Substitutions in a nanobody against a DUF1493 family protein

The target is a DUF1493 family protein: MNLAPNFPEDPVMQQLLQLLHEEIGLPKHKTLRLQTSINFDLGCNGAEAKQLVEALEQDFAVDLGDYDAYRYFHPPVFDVFLKRRAKGRGDKVPLTIGMLYLAIKTHSWDTQTLENLS

The starting nanobody, numbered sequentially along the chain: AVQLQASGGGFVQPGGSLRLSCAASGFRFSIAILNWFRQAPGKEREFVSEILVPSGSTYYADSVKGRFTISRDNSKNTVYLQMNSLRAEDTATYYCAKVILDSGNNRVPAYWGQGTQVTVSS

Computed backbone of the complex, before any changes:
Amino acid sequence: MNLAPNFPEDPVMQQLLQLLHEEIGLPKHKTLRLQTSINFDLGCNGAEAKQLVEALEQDFAVDLGDYDAYRYFHPPVFDVFLKRRAKGRGDKVPLTIGMLYLAIKTHSWDTQTLENLS
Amino acid sequence: AVQLQASGGGFVQPGGSLRLSCAASGFRFSIAILNWFRQAPGKEREFVSEILVPSGSTYYADSVKGRFTISRDNSKNTVYLQMNSLRAEDTATYYCAKVILDSGNNRVPAYWGQGTQVTVSS
């Protein structure tokens, strides 16, 4: 795993990278950047995404605040079959490693603050 | 629920050795930060050692450097403290703790285990 030079060198990033490796896998042959999106670039989805967000709350004490999973990930297949849930359709916003890092450092999810990092 | 169970304490002569174990459950061990603390009677609880499980990086209080070694076994969700060259001032109840970093990177012990007694006396 190769990291871009601007990655923080602190315990939080070490914890986050290990979590990402375990939940979604990290590519051996690509350079990871703070702008790397877990949903678009790394293919994080449904069950993996749920486990990741649970770890933010349980292992990092992140207050999930205004976190909305449908902003970043597609709805479960069951919800799509019901056709009553338009929520989660359409454009998805990139969820980057840098956003996760900041959320962990601040112990809070604030969508506007995190997305303005991009 | 988070559980941290310290064991391996005992009675030992000065210069002796003990190995403490801390079995962990209820959280993702592989990304954890775990500490050993100790508290002697009439004293405040003090930091002994820390391990960052992801990298294996270790830190020690000056009073134990060179004598104590913290380590982990991820397959057993267990942290160890090897204590060599024990002295009377090492007598204390030893605790393991799961630590969370605050926004300033200060270590905040969020969960404590039950302690194990170490007594060093001739």

All structures and changes in binding described here are computed predictions, with nothing measured at the bench.

1. What does I31N do in the binder's CDR1 loop? It is predicted to bind far more weakly than the starting design, which remains the running best. Ile31 nestles among the target's Gln15, Gln18, Leu19, Asp59 and Phe60, with a backbone hydrogen bond to Gln15. With asparagine, no reliable binding arrangement emerges. A polar amide is probably a poor partner for the hydrophobic patch formed by Leu19 and Phe60.

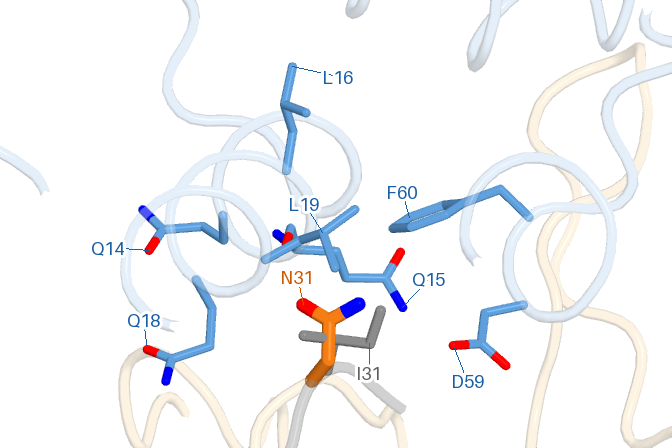
I31N, with the old side chain in gray, the new one in orange, and target residues including Gln15, Leu19 and Phe60 in blue. Only one of the repeated predictions is pictured each time, with dashes for its possible hydrogen bonds; a bond that most other predictions lack is treated as absent in the text.

2. How does N105K fare in CDR3? The result is a large predicted loss. The binder's Asn105 hydrogen bonds to the target's Lys105, and once it becomes lysine the complex can no longer be modelled with confidence. The substitution replaces a hydrogen bond acceptor with a positive charge beside another positive charge, so repulsion is a likely cause.

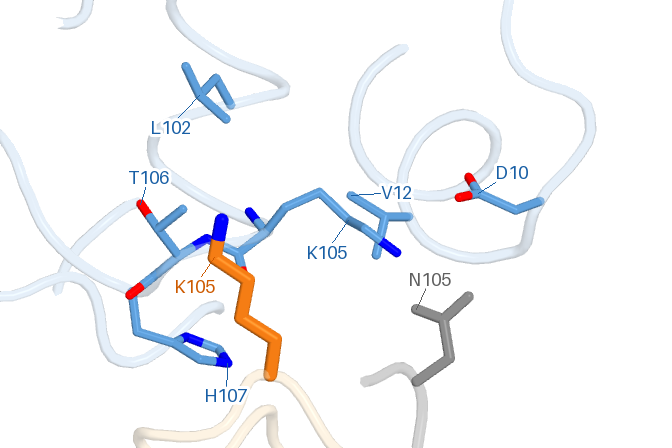
N105K laid onto the earlier design's pose, near the target's Asp10, Val12, Lys105 and His107.

3. What happens when R28F puts an aromatic ring in CDR1? This is computed to be strongly unfavorable. The binder's Arg28 forms salt bridges with the target's Glu22, Glu23 and Asp59, lies against Leu19 and makes a backbone hydrogen bond to Asp59. The variant has no convincing placement on the target. Phenylalanine could in principle cover a leucine, but it has no charge to offer the acidic cluster, which is presumably the greater need.

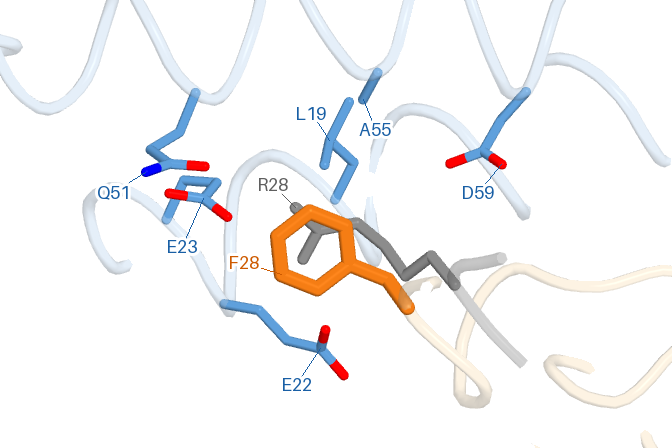
R28F beside the target's Leu19, Glu22, Glu23 and Asp59.

4. Does moving a side chain's branch point with I31L matter? The variant is predicted to bind more weakly than the running best. Leu31 retains the backbone hydrogen bond to the target's Gln15 and meets the same residues as isoleucine, including Leu19 and Phe60. Nearby, however, the binder's Ile33 loses its contact with Gln15. This suggests that shape counts alongside hydrophobicity here, with leucine seating the loop a little differently.

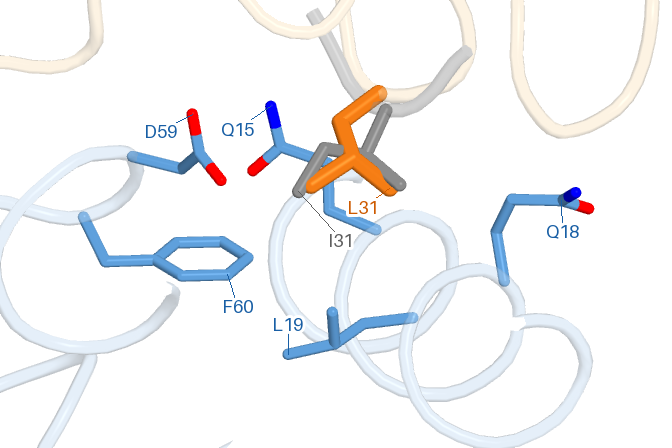
I31L among the target's Gln15, Gln18, Leu19, Asp59 and Phe60.

5. What comes of lengthening an amide with N105Q? It is predicted to be tolerated, and the running best stays the same. Where the binder's Asn105 hydrogen bonds to the target's Lys105, Gln105 simply rests against it. That particular bond therefore seems replaceable, which supports the idea that the trouble with N105K comes from the added charge.

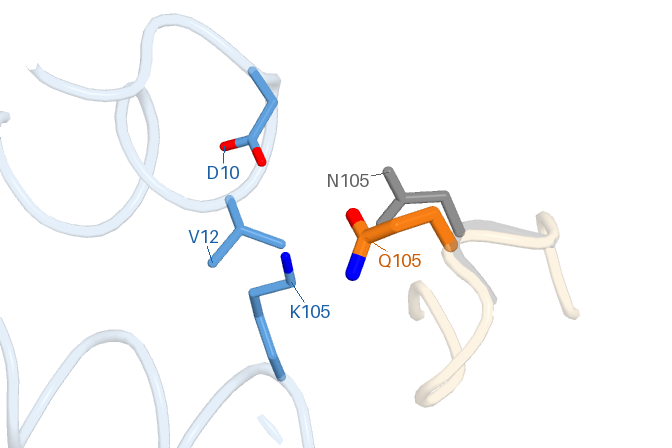
N105Q with the target's Asp10, Val12 and Lys105.

6. How does CDR2 respond to P54G? The substitution is predicted to be highly damaging. The ring of the binder's Pro54 sits against Gln14, Gln15 and Gln18 on a target helix, and the glycine variant yields no trustworthy complex. Glycine removes the ring's contact surface and frees a backbone that proline restrains, and either effect could contribute.

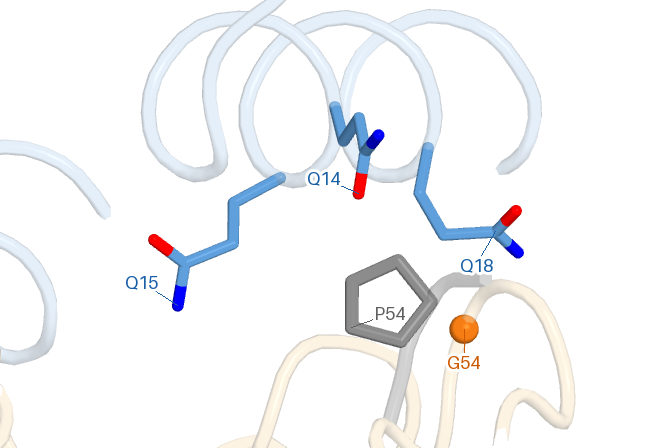
P54G facing the target's Gln14, Gln15 and Gln18.

7. What is the effect of L101D, which brings a negative charge into CDR3? Predicted binding is about unchanged, and the substitution is not carried forward. The binder's Leu101 touches the target's Pro11 and Val12 and makes a backbone hydrogen bond to His107. Asp101 keeps the Val12 contact and the bond but lets go of Pro11, which the binder's Arg107 now covers. That compensation may explain why so different a side chain is accepted.

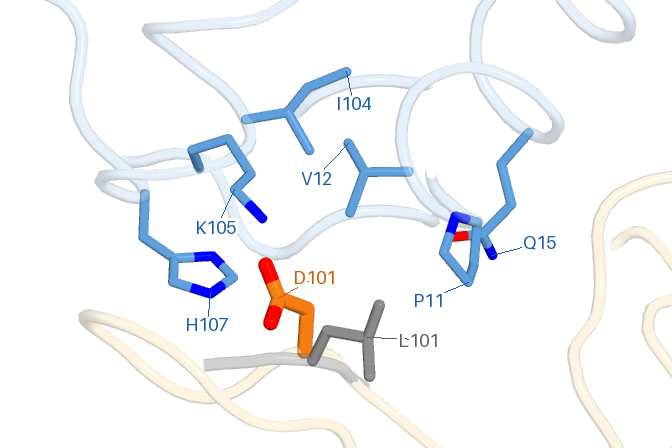
L101D near the target's Pro11, Val12 and His107.

8. What follows when I33N places an amide in CDR1? A large loss in binding is predicted. The binder's Ile33 leans on the target's Gln15, whereas the asparagine variant cannot be placed with any certainty. The original contact looks modest for such an effect, so isoleucine may also help shape the binder's own loops. A polar neighbor on the target evidently need not call for a polar partner.

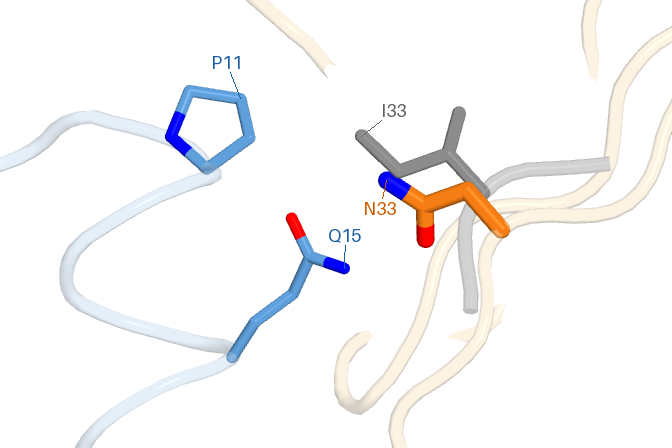
I33N with the target's Pro11 and Gln15.

9. And what about I33R, with a long, charged side chain at the same site? It is computed to be strongly unfavorable as well. Arginine could in principle hydrogen bond to the target's Gln15, yet no dependable complex replaces the one in which Ile33 touches that residue. Taken together, the two variants suggest that this position needs a compact, nonpolar side chain.

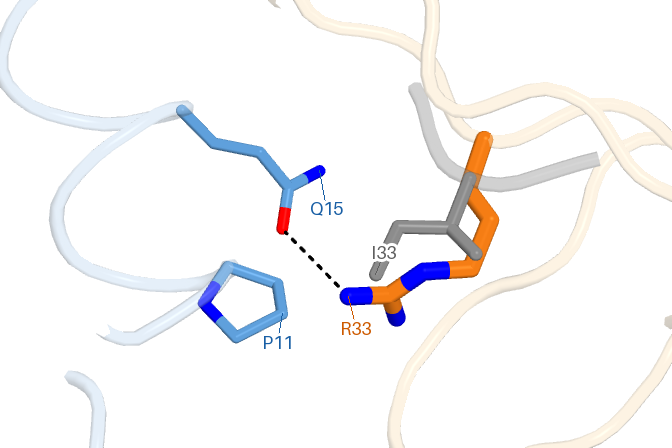
I33R beside the target's Pro11 and Gln15.

10. Does adding a hydroxyl to CDR1 with F27Y make a difference? The change is computed to be neutral, so the running best keeps Phe27. Either ring only grazes the target's Asp59. Elsewhere, the binder's Lys98 gains a hydrogen bond to the backbone of Asp59, a reminder that an extra contact in a model does not always bring a predicted gain.

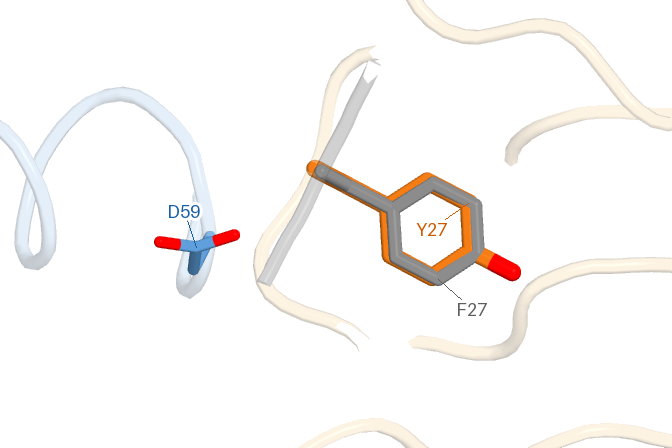
F27Y next to the target's Asp59.

11. How does P54Q fare opposite the target's glutamines? This variant is predicted to bind much more weakly. The binder's Pro54 fits against the target's Gln14, Gln15 and Gln18, but with glutamine in its place the binding mode becomes uncertain. Amides can pair with one another, yet a long, flexible side chain apparently cannot stand in for the compact ring.

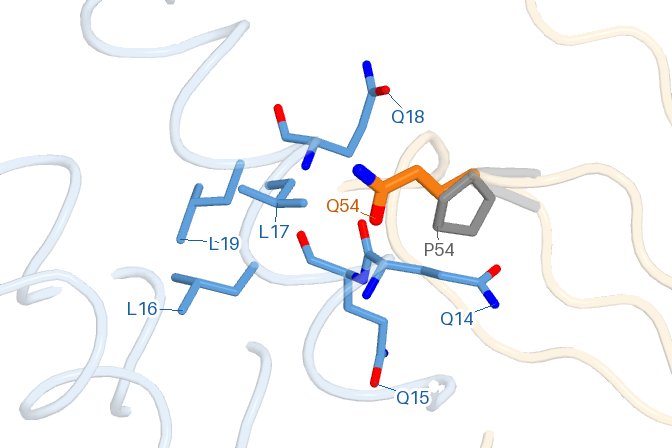
P54Q laid onto the earlier design's pose, along the target's Gln14 to Leu19.

12. What does a larger ring do in P54Y? It brings a large predicted loss. Proline's contacts with the target's Gln14, Gln15 and Gln18 give way to a complex too uncertain to interpret. Tyrosine may be too bulky for this close approach to the helix, and its ring does nothing to lock the backbone as proline's does.

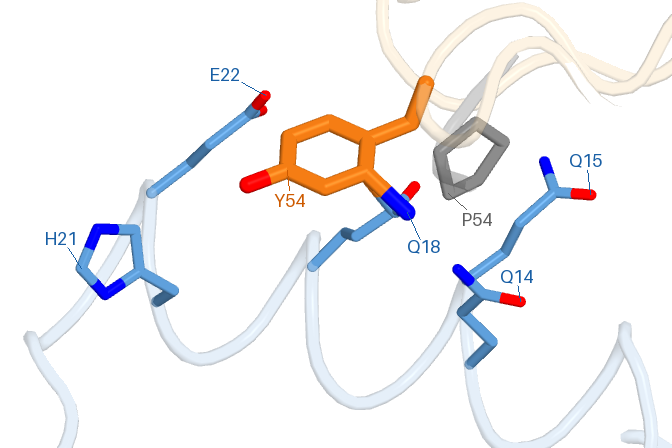
P54Y near the target's Gln14, Gln15, Gln18, His21 and Glu22.

13. Where does the small methyl group of P54A leave the design? The substitution is computed to be unfavorable, though less so than the earlier replacements of Pro54. Ala54 still reaches the target's Gln18 but loses Gln14 and Gln15, while the binder's Ser55 settles against Gln14. A small nonpolar side chain seems to preserve part of what proline provides.

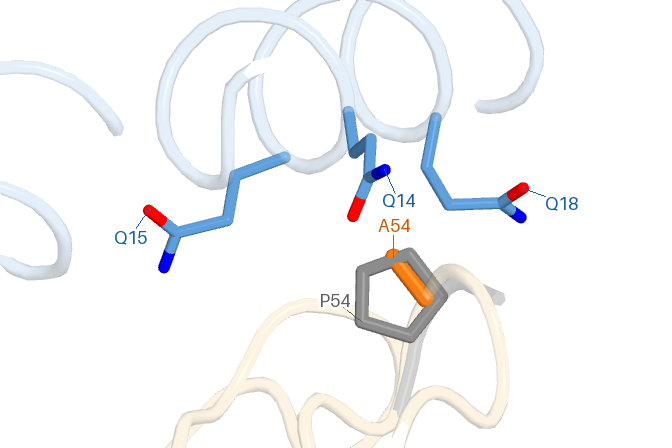
P54A facing the target's Gln14, Gln15 and Gln18.

14. What happens when D102N removes a charge from CDR3? There is no appreciable predicted gain or loss, and the starting design is still the running best. The binder's Asp102 only brushes the target's Lys105 and His107, and Asn102 does likewise. An acid near a lysine might look valuable, but this one appears too peripheral for its charge to count.

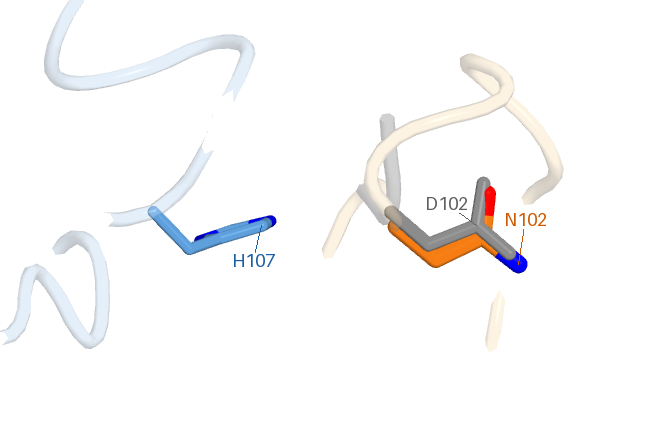
D102N beside the target's His107.

15. How does the isomer swap L101I turn out? It is predicted to bind more tightly and becomes the running best. Like leucine, Ile101 lies against the target's Pro11 and Val12 and makes the backbone hydrogen bond to His107, so the contacts alone do not explain the gain. Since aspartate is also tolerated here, greasiness is unlikely to be the whole story. Branching nearer the backbone may steady the loop or refine the fit.

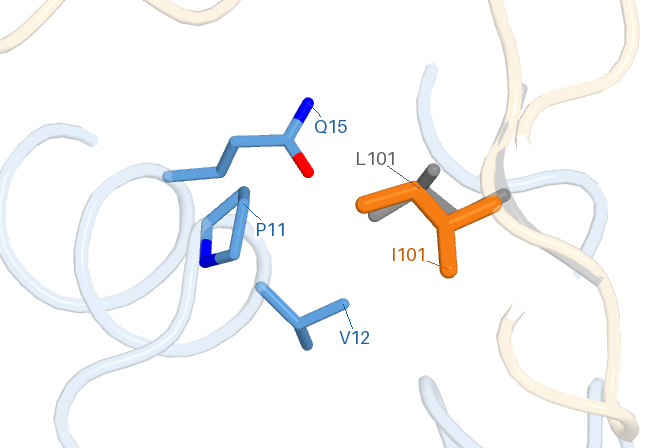
L101I with the target's Pro11, Val12 and Gln15.

16. With Ile101 now in place, what does P54S do? It is predicted to be severely damaging, and the running best keeps proline. Ser54 holds on to the target's Gln18 but gives up Gln14 and Gln15. Alanine loses the same contacts at a smaller predicted cost, perhaps because serine adds a hydroxyl that is awkward to bury, although the two variants also differ at position 101.

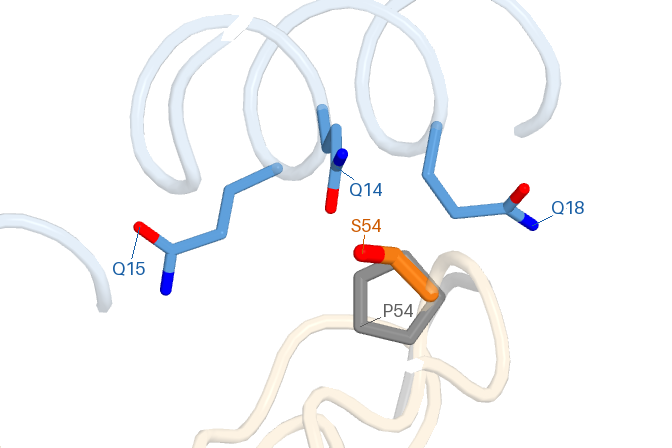
P54S opposite the target's Gln14, Gln15 and Gln18.

17. What is the effect of A32S in CDR1? It is predicted to be tolerated, without a gain that would carry it forward. Alanine and serine both make only glancing contact with the target's Gln15. The binder's Ile31 stops nestling against Gln15 but keeps its backbone hydrogen bond, which hints that its more important packing lies elsewhere, probably on the target's Leu19 and Phe60.

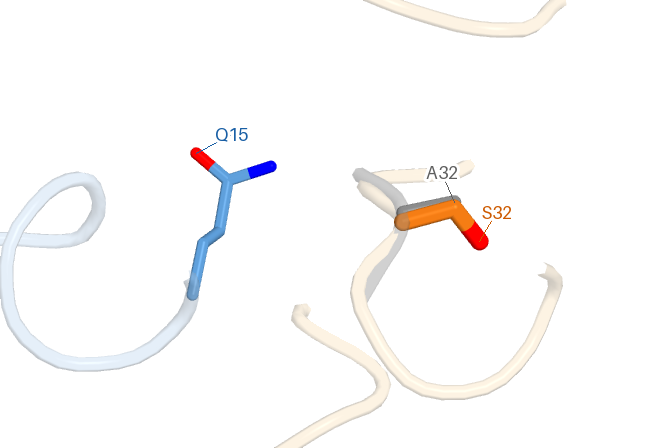
A32S next to the target's Gln15.

18. What comes of trading charge for an aromatic ring with R107Y in CDR3? Computed binding is about level with the running best, which stays as it is. The binder's Arg107 scarcely reaches the target's Pro11, whereas Tyr107 meets the target's Met1 and Lys28 with the nanobody docked differently. Because the comparison involves two binding modes, it says little about how tyrosine would suit the original site.

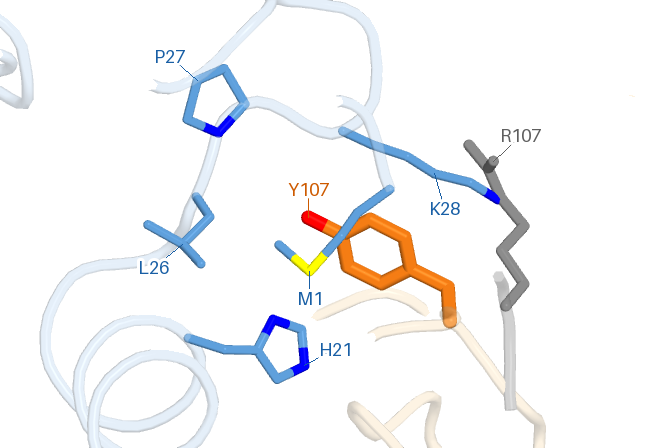
R107Y with the old binder laid onto the new pose, near the target's Met1, His21, Leu26, Pro27 and Lys28.

19. How does I100L fare in CDR3? It is computed to be favorable and joins L101I in the running best. Ile100 only skims the target's Ala61 and His107, while Leu100 sits against Phe60 and His107. The binder's Ser103 also gains a backbone-to-backbone hydrogen bond with the target's Lys105. In exchange, the binder's Arg28 loses its salt bridge to Asp59, and Ile31 its packing against Gln15. Leucine carries its bulk farther from the backbone, which plausibly lets it reach the aromatic rings and outweigh those losses.

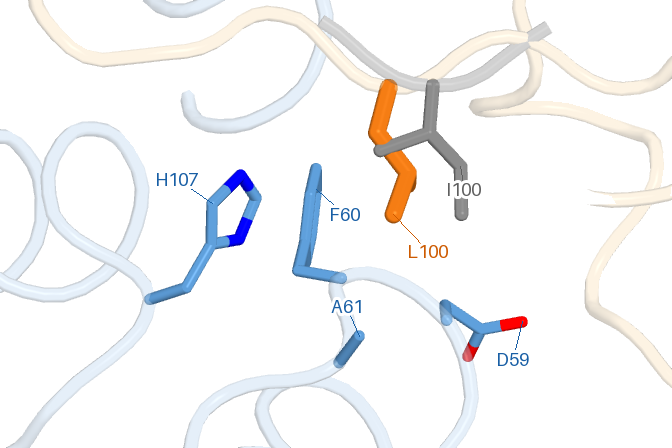
I100L among the target's Asp59, Phe60, Ala61 and His107.

The best design overall carries I100L and L101I, and is predicted to bind far more tightly than the starting nanobody: AVQLQASGGGFVQPGGSLRLSCAASGFRFSIAILNWFRQAPGKEREFVSEILVPSGSTYYADSVKGRFTISRDNSKNTVYLQMNSLRAEDTATYYCAKVLIDSGNNRVPAYWGQGTQVTVSS

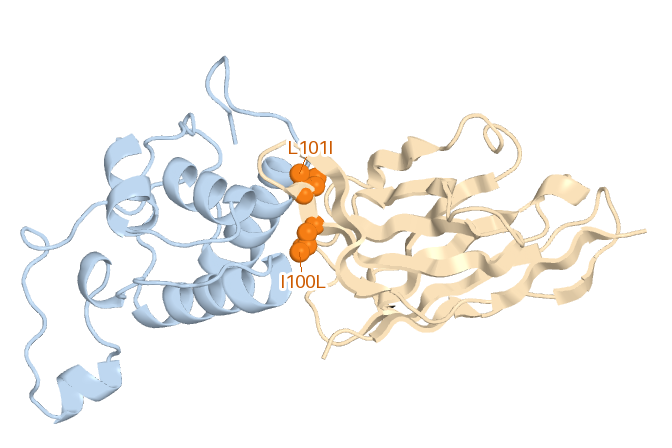
The whole final complex, with the target in pale blue, the binder in pale orange, and the side chains of Leu100 and Ile101 as orange spheres.

What does this target want from a binder? In CDR1, the predictions favor arginine at position 28, facing the target's acidic Glu22 and Glu23, and isoleucine at both 31 and 33, the first against Leu19 and Phe60 and the second against Gln15. In CDR2, they favor proline at 54 against the glutamine-rich helix, where every replacement tried is a predicted loss. The binder's Ser30, Leu52 and Ser55 add modelled contacts with Glu22, Pro11 and Gln14 respectively, though no variant tests them.

In CDR3, the predictions favor aliphatic side chains of a particular shape: leucine at 100 against the target's Phe60 and His107, and isoleucine at 101 against Pro11 and Val12, with backbone hydrogen bonds tying the loop to the target's Lys105 and His107. A neutral amide suits binder position 105, and the lightly engaged positions 27, 32 and 102 accept conservative substitutions without predicted benefit.

The predictions argue against trading the charge at binder position 28 for an aromatic ring, putting polar side chains at 31 or 33, replacing the proline at 54, or setting a lysine opposite the target's Lys105. They also favor choosing between leucine and isoleucine site by site, since that small difference changes the predicted binding at positions 31, 100 and 101.